User: What is the target, and where does the binder sit on it?

Target: MEIFSIEKTLLINAPTNEVFDALTNSNKIVQYYPLEEVISDWQVDSEIICKGNVDGNSFSDYGKIDVLLPNEKFQYTYWSTNHGTERTSQNYVTICYSLSEQDNGTTLTLEQKNIQSEPIYLQMLQVWDFLLSNLKNFVEKNRSSTV

Starting binder: MLEEIEFDLSSDMTLEEYREMLEEIYEEFREQADKADDEDYKKILARFYHTFDRAAYKFLKLLKEREQ

A model of the two together, with the target as the first chain:
């Protein structure tokens, strides 16, 4: 059985605190992610519940926050009703965002490991390119101006 | 203007044909996204994410049916 992993890195022309806030703020996530609602207490071990709808078909994503280091790292688990798998720990994936300061921006690294299906790996390669582009555009469009 | 993107999986589709289909769907969403205003962009994003989820799970189901 082959195991796949994804790692993608991009430069975001915004401060790390603004990138981190966009990743961990429910009201911002729904602006660049295809979700109607993100529910979480935003603490380590808190649940994350994401709800959305496409063409009248509701879906729910469930996760738990594993790591929440301000301006440095956000790691969470993820499972969706769309997957058609049982909601067990073995069917959750782990997503990790790591941030590193640059002179005038932030280097963001996305990791998704232990992907056990080549069709899912191929799909997620495309999905992450689009998602990360949307995050970058959102943050850069809404970045704070200098004083 | 938003377009709905539909896909159809043949019962004997190969992994290579699936990969090619994903690339075609991605390029169509990218073209729509590049043309969209802010309001339409959010709708395109929602359809992209769910189109890809639906495609992946349908294809996994077909592969499992072939393994019998």
């Amino acid at each position: 059985m082959e195991i796949f992993s994804i790692e993608k890195t991009l430069l975001i022309n915004a401060p790390t605190n603004e990138v981190f806030d966009a990743l961990t703020n429910s009201n911002k996530i729904v602006q660049y992610y295809p979700l109607e609602e993100v529910i979480s207490d935003w603490q380590v071990d808190s649940e994350i519940i994401c709800k959305g709808n496409v063409d009248g078909n509701s879906f729910s994503d469930y996760g738990k926050i594993d790591v929440l280091l301000p301006n440095e790292k956000f790691q969470y688990t993820y499972w969706s009703t769309n997957h058609g798998t049982e909601r067990t720990s073995q069917n959750y994936v782990t997503i990790c965002y790591s941030l590193s300061e640059q002179d005038n921006g932030t280097t963001l690294t996305l990791e998704q490991k232990n992907i056990q299906s080549e069709p899912i790996y191929l799909q997620m390669l495309q999905v992450w390119d689009f998602l990360l582009s949307n995050l970058k555009n959102f943050v850069e469009k809404n970045r704070s101006s200098t004083v | 203007m938003l377009e709905e993107i539909e896909f159809d999986l043949s019962s004997d589709m190969t992994l290579e044909e699936y990969r090619e289909m994903l690339e075609e769907i991605y390029e169509e969403f990218r073209e729509q996204a590049d043309k969209a205003d802010d309001e339409d962009y959010k709708k395109i994003l929602a359809r992209f994410y769910h189109t890809f989820d639906r495609a992946a799970y349908k294809f996994l189901k077909l592969l499992k049916e072939r393994e019998q």

Reply: The target is a cyanobacterial SRPBCC family protein. The two helices of this 68-residue minibinder lie against a largely helical surface, running from target Glu118 to Asn134, and reach nearby loops around Pro34 and Asp55. All structures and binding effects here are computed, not measured.

User: The first trial is Tyr57→Trp, on the binder's second helix. What happens?

Reply: Predicted binding is about the same. Tyrosine hydrogen-bonds to target His83 and packs against it and Ile120. Tryptophan keeps only the His83 packing, so the hydrogen bond seems dispensable. The starting binder remains the best design so far.

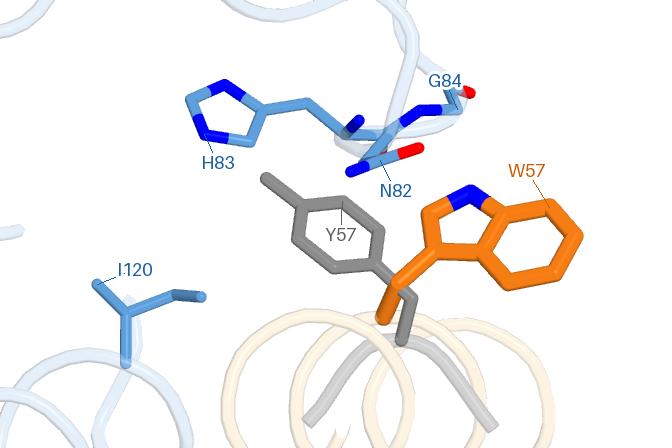
Tyr57→Trp near target His83 and Ile120, with the old side chain gray, the new one orange and target residues blue. In every panel, a dashed line is a polar contact in that particular model; only those that persist from model to model count as bonds in the text.

User: What about Leu22→Ala, on the first helix?

Reply: Predicted binding hardly changes. Leucine rests on target Leu122 and Gln123, whereas alanine only grazes Gln126. Binder Arg30 gains contact with target Phe130, while binder Leu60 leaves Ile120. The leucine's packing appears nonessential, but the mutation is not kept.

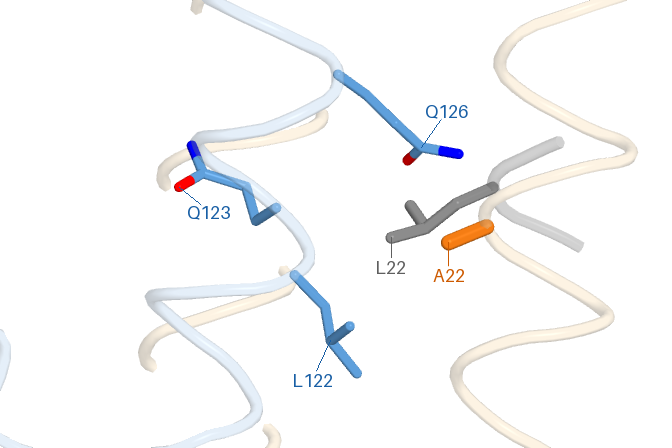
Leu22→Ala beside target Leu122, Gln123 and Gln126.

User: And Leu45→Phe, on the second helix?

Reply: Predicted binding stays level, so leucine remains. It touches target Tyr33, Pro34, Phe130 and Asn134, and phenylalanine trades Tyr33 for Leu131. This mostly hydrophobic patch seems to accept either shape.

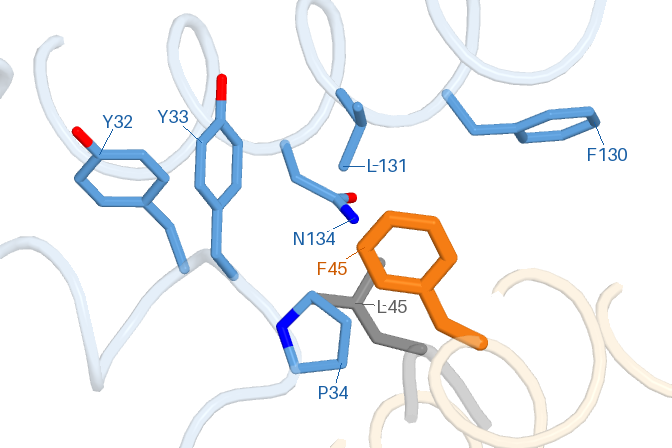
Leu45→Phe among target Tyr33, Pro34, Phe130, Leu131 and Asn134.

User: How do Leu15→Ser on the first helix and Phe52→Tyr and Tyr57→Leu on the second fare together?

Reply: They leave predicted binding much as it was. Ser15 replaces packing on target Glu118, Pro119 and Leu122 with a hydrogen bond to Glu118. Tyr52 still lies on target Gln123 and Val127, but hydrogen-bonds to Gln126 where phenylalanine packs against it. Leu57 exchanges target His83 and Ile120 for Asn82. Gains and losses could be cancelling, and none of these mutations is carried forward.

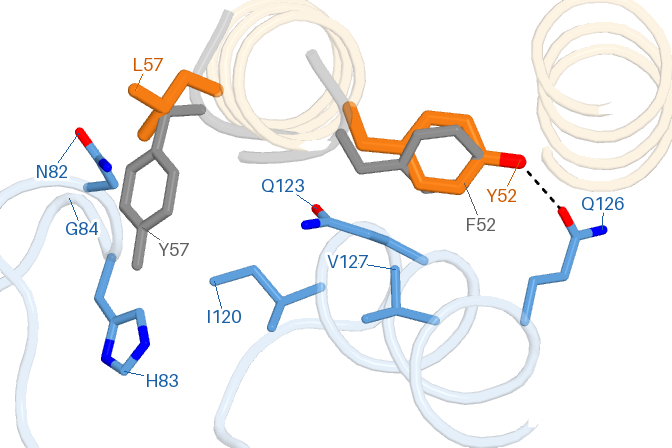
Phe52→Tyr and Tyr57→Leu with target Asn82, His83, Ile120, Gln123, Gln126 and Val127.

User: What does Ala56→Leu do, on the second helix?

Reply: Predicted binding is much stronger. Alanine reaches only target Gln123, while leucine also covers Pro119 and Ile120, probably filling hydrophobic space that a methyl group leaves empty. Binder Phe29 and Arg30 also gain contact with target Phe130, though binder Tyr57 and Leu60 lose some packing. This becomes the best design so far.

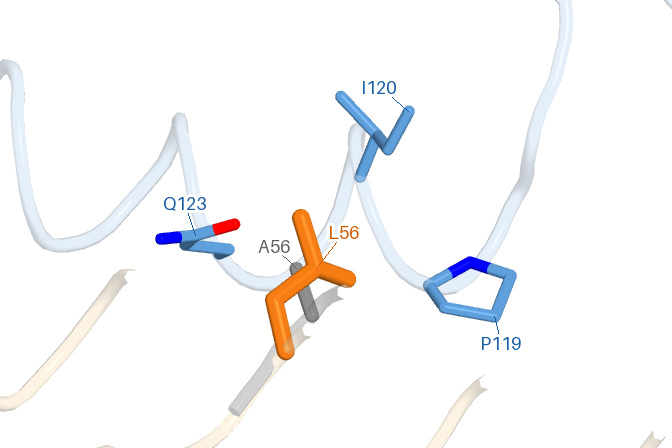
Ala56→Leu facing target Pro119, Ile120 and Gln123.

User: With that leucine in place, what about Asp53→Thr, a helical turn away?

Reply: There is no real change in predicted binding. Aspartate hydrogen-bonds to target Asn82, while threonine simply packs against it. That bond apparently adds little overall, and Asp53 stays.

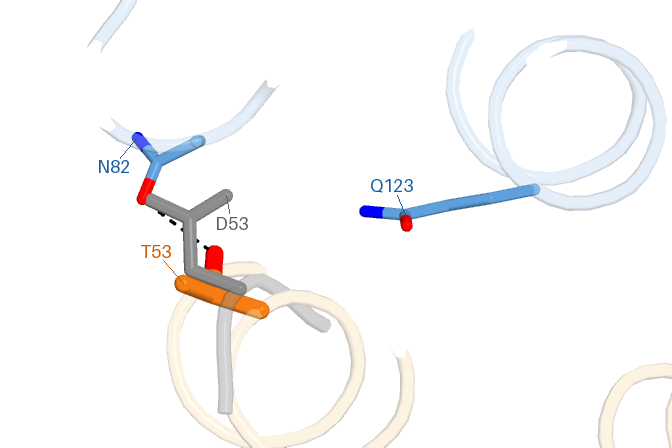
Asp53→Thr near target Asn82 and Gln123.

User: And Leu56→Phe?

Reply: Predicted binding is weaker, so leucine is retained. Both side chains touch target Pro119, Ile120 and Gln123. With phenylalanine, binder Tyr57 gains contacts with target Asn82, but binder Leu60 loses Pro119. The rigid ring may fit less snugly than leucine and disturb its neighbours.

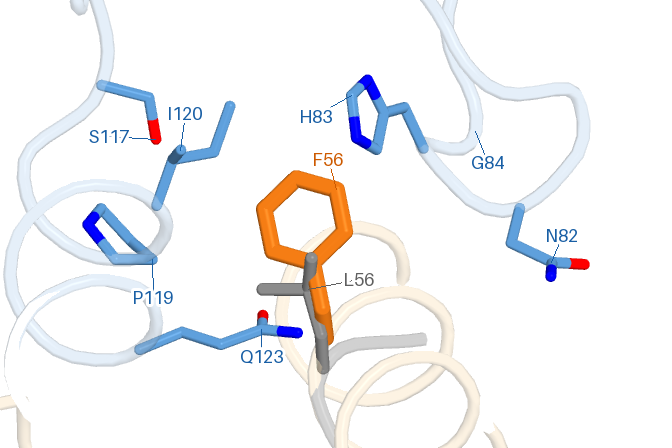
Leu56→Phe against target Pro119, Ile120 and Gln123.

User: What comes of combining Leu15→Arg with Leu45→Trp and Tyr49→Trp?

Reply: Predicted binding is far weaker, and the mutations are dropped. Beforehand, Leu15 covers target Glu118, Pro119 and Leu122, and Leu45 meets Tyr32, Tyr33, Pro34 and Phe130. Tyr49, also on the second helix, packs on target Pro34 and Phe59 and hydrogen-bonds to Tyr78. The variant cannot be placed reliably on the target, so its contacts are unknown. Crowding is plausible, but no single mutation can be blamed.

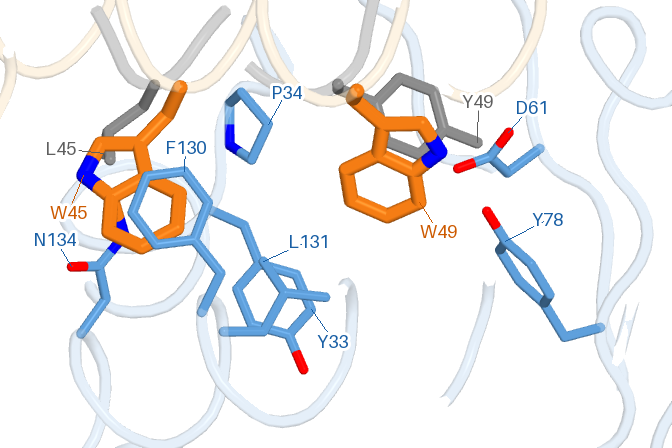
Leu45→Trp and Tyr49→Trp with target Tyr33, Pro34, Tyr78 and Phe130.

User: How does Tyr26→Trp do, on the first helix?

Reply: It makes predicted binding much weaker. Tryptophan keeps tyrosine's packing on target Gln126, Asp129 and Phe130, and even adds a hydrogen bond to the Gln126 backbone. The contacts do not explain the loss. Tyr26 stays.

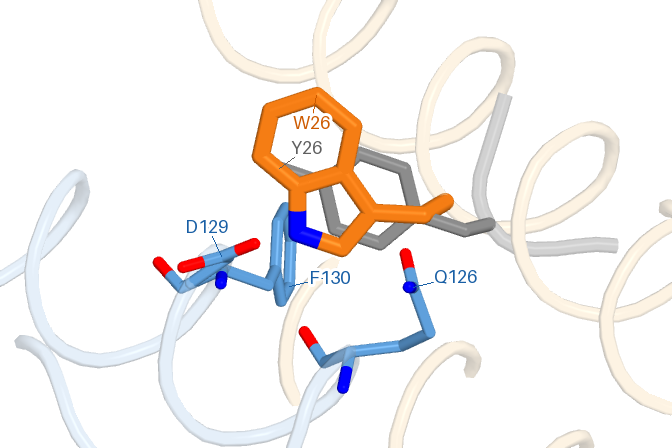
Tyr26→Trp beside target Gln126, Asp129 and Phe130.

User: What about Phe52→Trp?

Reply: Predicted binding is far weaker here too, and the mutation is discarded. Phenylalanine packs on target Gln123, Gln126 and Val127, with a backbone hydrogen bond to Gln123. Tryptophan keeps the bond but loses Gln126. Binder Phe29 also comes off target Phe130, and binder Phe48 off Val127, suggesting that the larger ring disrupts the packing around it.

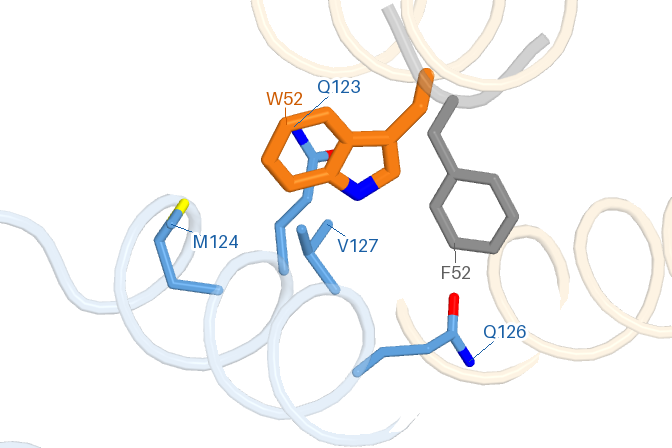
Phe52→Trp over target Gln123, Gln126 and Val127.

User: And Leu45→Met?

Reply: Predicted binding is essentially unchanged, so leucine stays. Methionine preserves contact with target Tyr32, Tyr33 and Phe130, and swaps Pro34 for Asn134. As with phenylalanine, the position seems tolerant of different hydrophobic side chains.

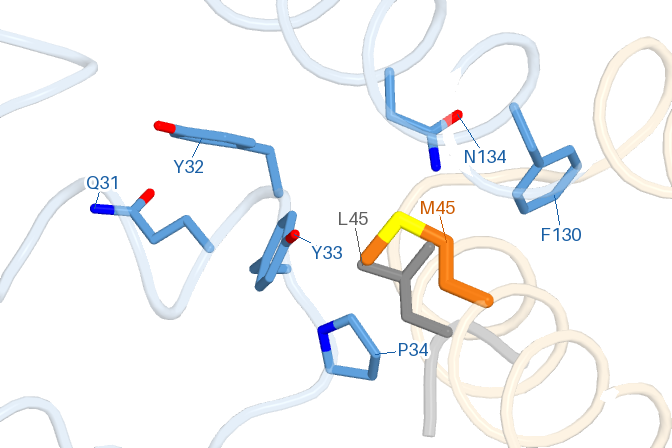
Leu45→Met near target Tyr32, Tyr33, Pro34, Phe130 and Asn134.

User: What does Leu15→Trp do?

Reply: Much weaker binding is predicted, and it is not kept. Leucine sits on target Glu118, Pro119 and Leu122, but with tryptophan no dependable binding arrangement emerges. Room may be limited here, which would fit serine being tolerated and arginine appearing in a poor variant, though both came with other mutations.

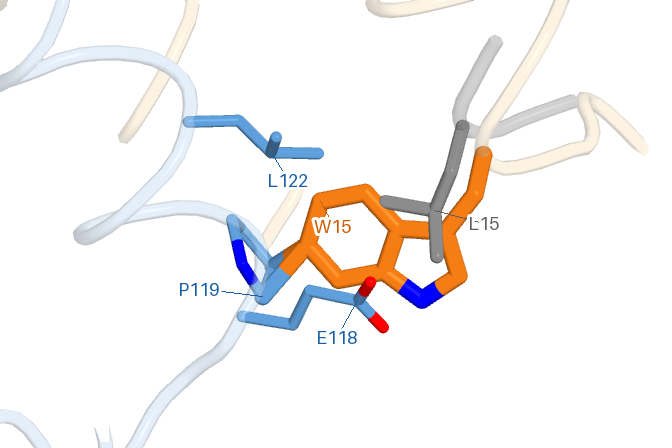
Leu15→Trp by target Glu118, Pro119 and Leu122.

User: How about Phe52→Met?

Reply: Predicted binding is far stronger. Methionine retains the packing on target Gln123, Gln126 and Val127 and the backbone hydrogen bond to Gln123. Elsewhere, binder Tyr18 gains a hydrogen bond to the target Pro119 backbone and packs on Leu122, and binder Lys42 bonds to the target Leu35 backbone. A slim, flexible side chain may let the helices settle better than the aromatic rings do. This is now the best design so far.

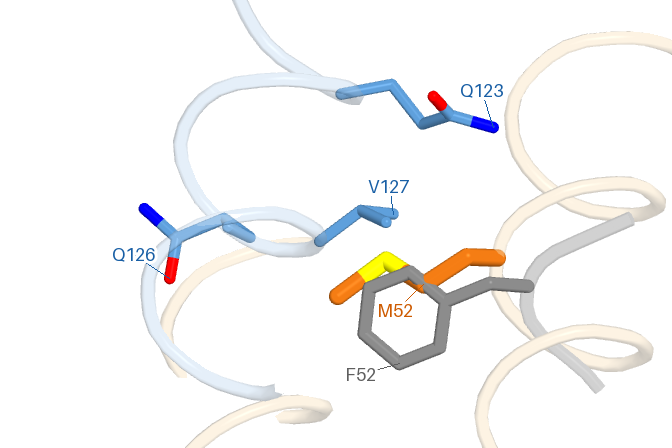
Phe52→Met against target Gln123, Gln126 and Val127.

User: What follows from Arg19→Glu on the first helix, with Tyr41→Lys and Leu45→Ala on the second?

Reply: Together they give stronger predicted binding. Glu19 packs on target Leu122 as arginine does. Lys41 gives up tyrosine's hydrogen bond to target Asn134 and makes no lasting contact, while Ala45 keeps only Pro34 from leucine's patch. Meanwhile, binder Asp38 forms a salt bridge with target Lys141, binder Ala46 reaches Pro34 and binder Phe48 reaches Gln126, although Lys42 loses its bond to target Leu35. Less bulk may let the second helix reseat, but credit cannot be assigned to one mutation. All three enter the best design so far.

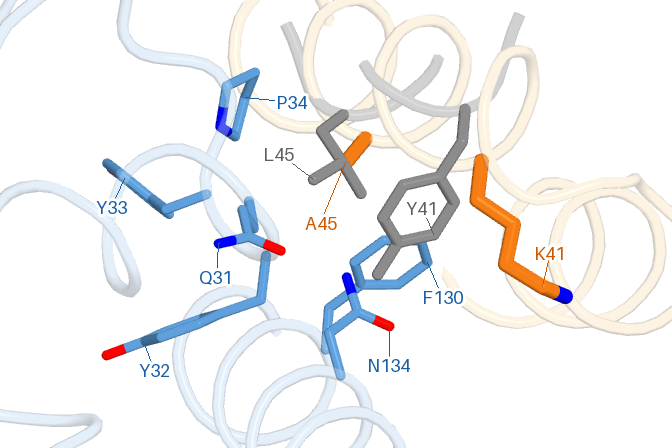
Leu45→Ala and Tyr41→Lys near target Tyr33, Pro34, Phe130 and Asn134.

User: And Glu28→Lys, on the first helix?

Reply: Predicted binding holds steady. Neither side chain makes a persistent contact with the target, which probably explains why reversing the charge matters so little. Glu28 stays.

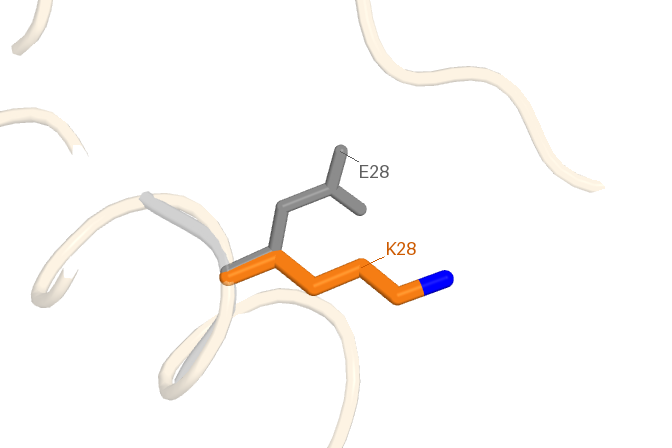
Glu28→Lys, with no target residue near enough to draw.

User: What about Arg47→His, Asp53→Asn and Arg54→Lys, all on the second helix?

Reply: The combination is predicted to bind more weakly and is set aside. His47 hydrogen-bonds to target Asp55, which arginine only brushes by this stage. Asp53 now hydrogen-bonds to target Gln123, and asparagine does likewise, while neither residue at position 54 holds a target contact. Binder Ala45 loses target Pro34, however, and binder Tyr49 loses Tyr33 and Phe130. That lost packing may outweigh the new bond, though the responsible mutation is unclear.

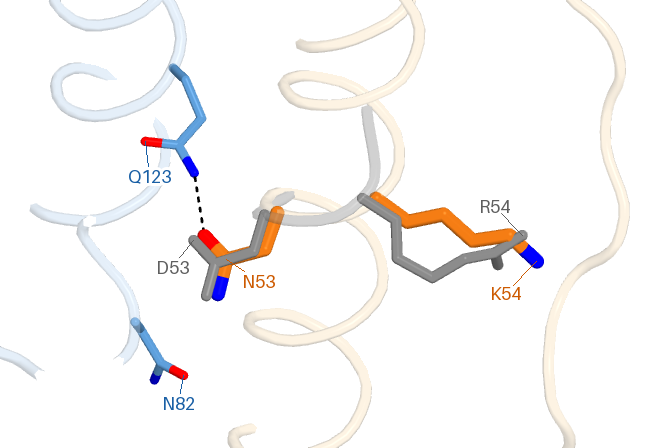
Asp53→Asn and Arg54→Lys near target Asn82 and Gln123.

User: Which design is best overall?

Reply: It is the one carrying Arg19→Glu, Tyr41→Lys, Leu45→Ala, Phe52→Met and Ala56→Leu. Its predicted binding is far stronger than the starting binder's, and its interface is modelled with confidence.

Final binder: MLEEIEFDLSSDMTLEEYEEMLEEIYEEFREQADKADDEDKKKIAARFYHTMDRALYKFLKLLKEREQ

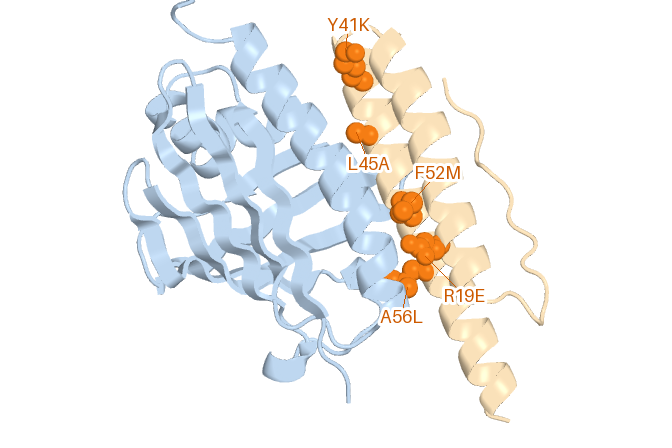
The final complex, with the target pale blue, the binder pale orange and side chains that differ from the start as orange spheres.

User: So what does this target want from a binder?

Reply: The predictions favor well-fitted hydrophobic side chains along the target helix from Pro119 to Phe130. The clearest preferences are leucine at binder position 56, covering target Pro119 and Ile120, and flexible methionine at 52, over target Gln123, Gln126 and Val127. Binder Leu15 and Tyr18 hold one end of that helix, while Tyr26, Phe29, Phe48 and Tyr49 gather around target Phe130.

Near target Pro34, binder position 45 accepts several hydrophobic residues. Alanine there is favored in combination with Glu19 and Lys41, a design in which binder Asp38 pairs with target Lys141. Binder positions 22, 28 and 57 tolerate the mutations tried.

The predictions argue against tryptophan at binder positions 15, 26 and 52, phenylalanine at 56, and changes that loosen packing around target Pro34 and Phe130. An added hydrogen bond does not by itself ensure stronger predicted binding, and side-chain fit appears to matter more.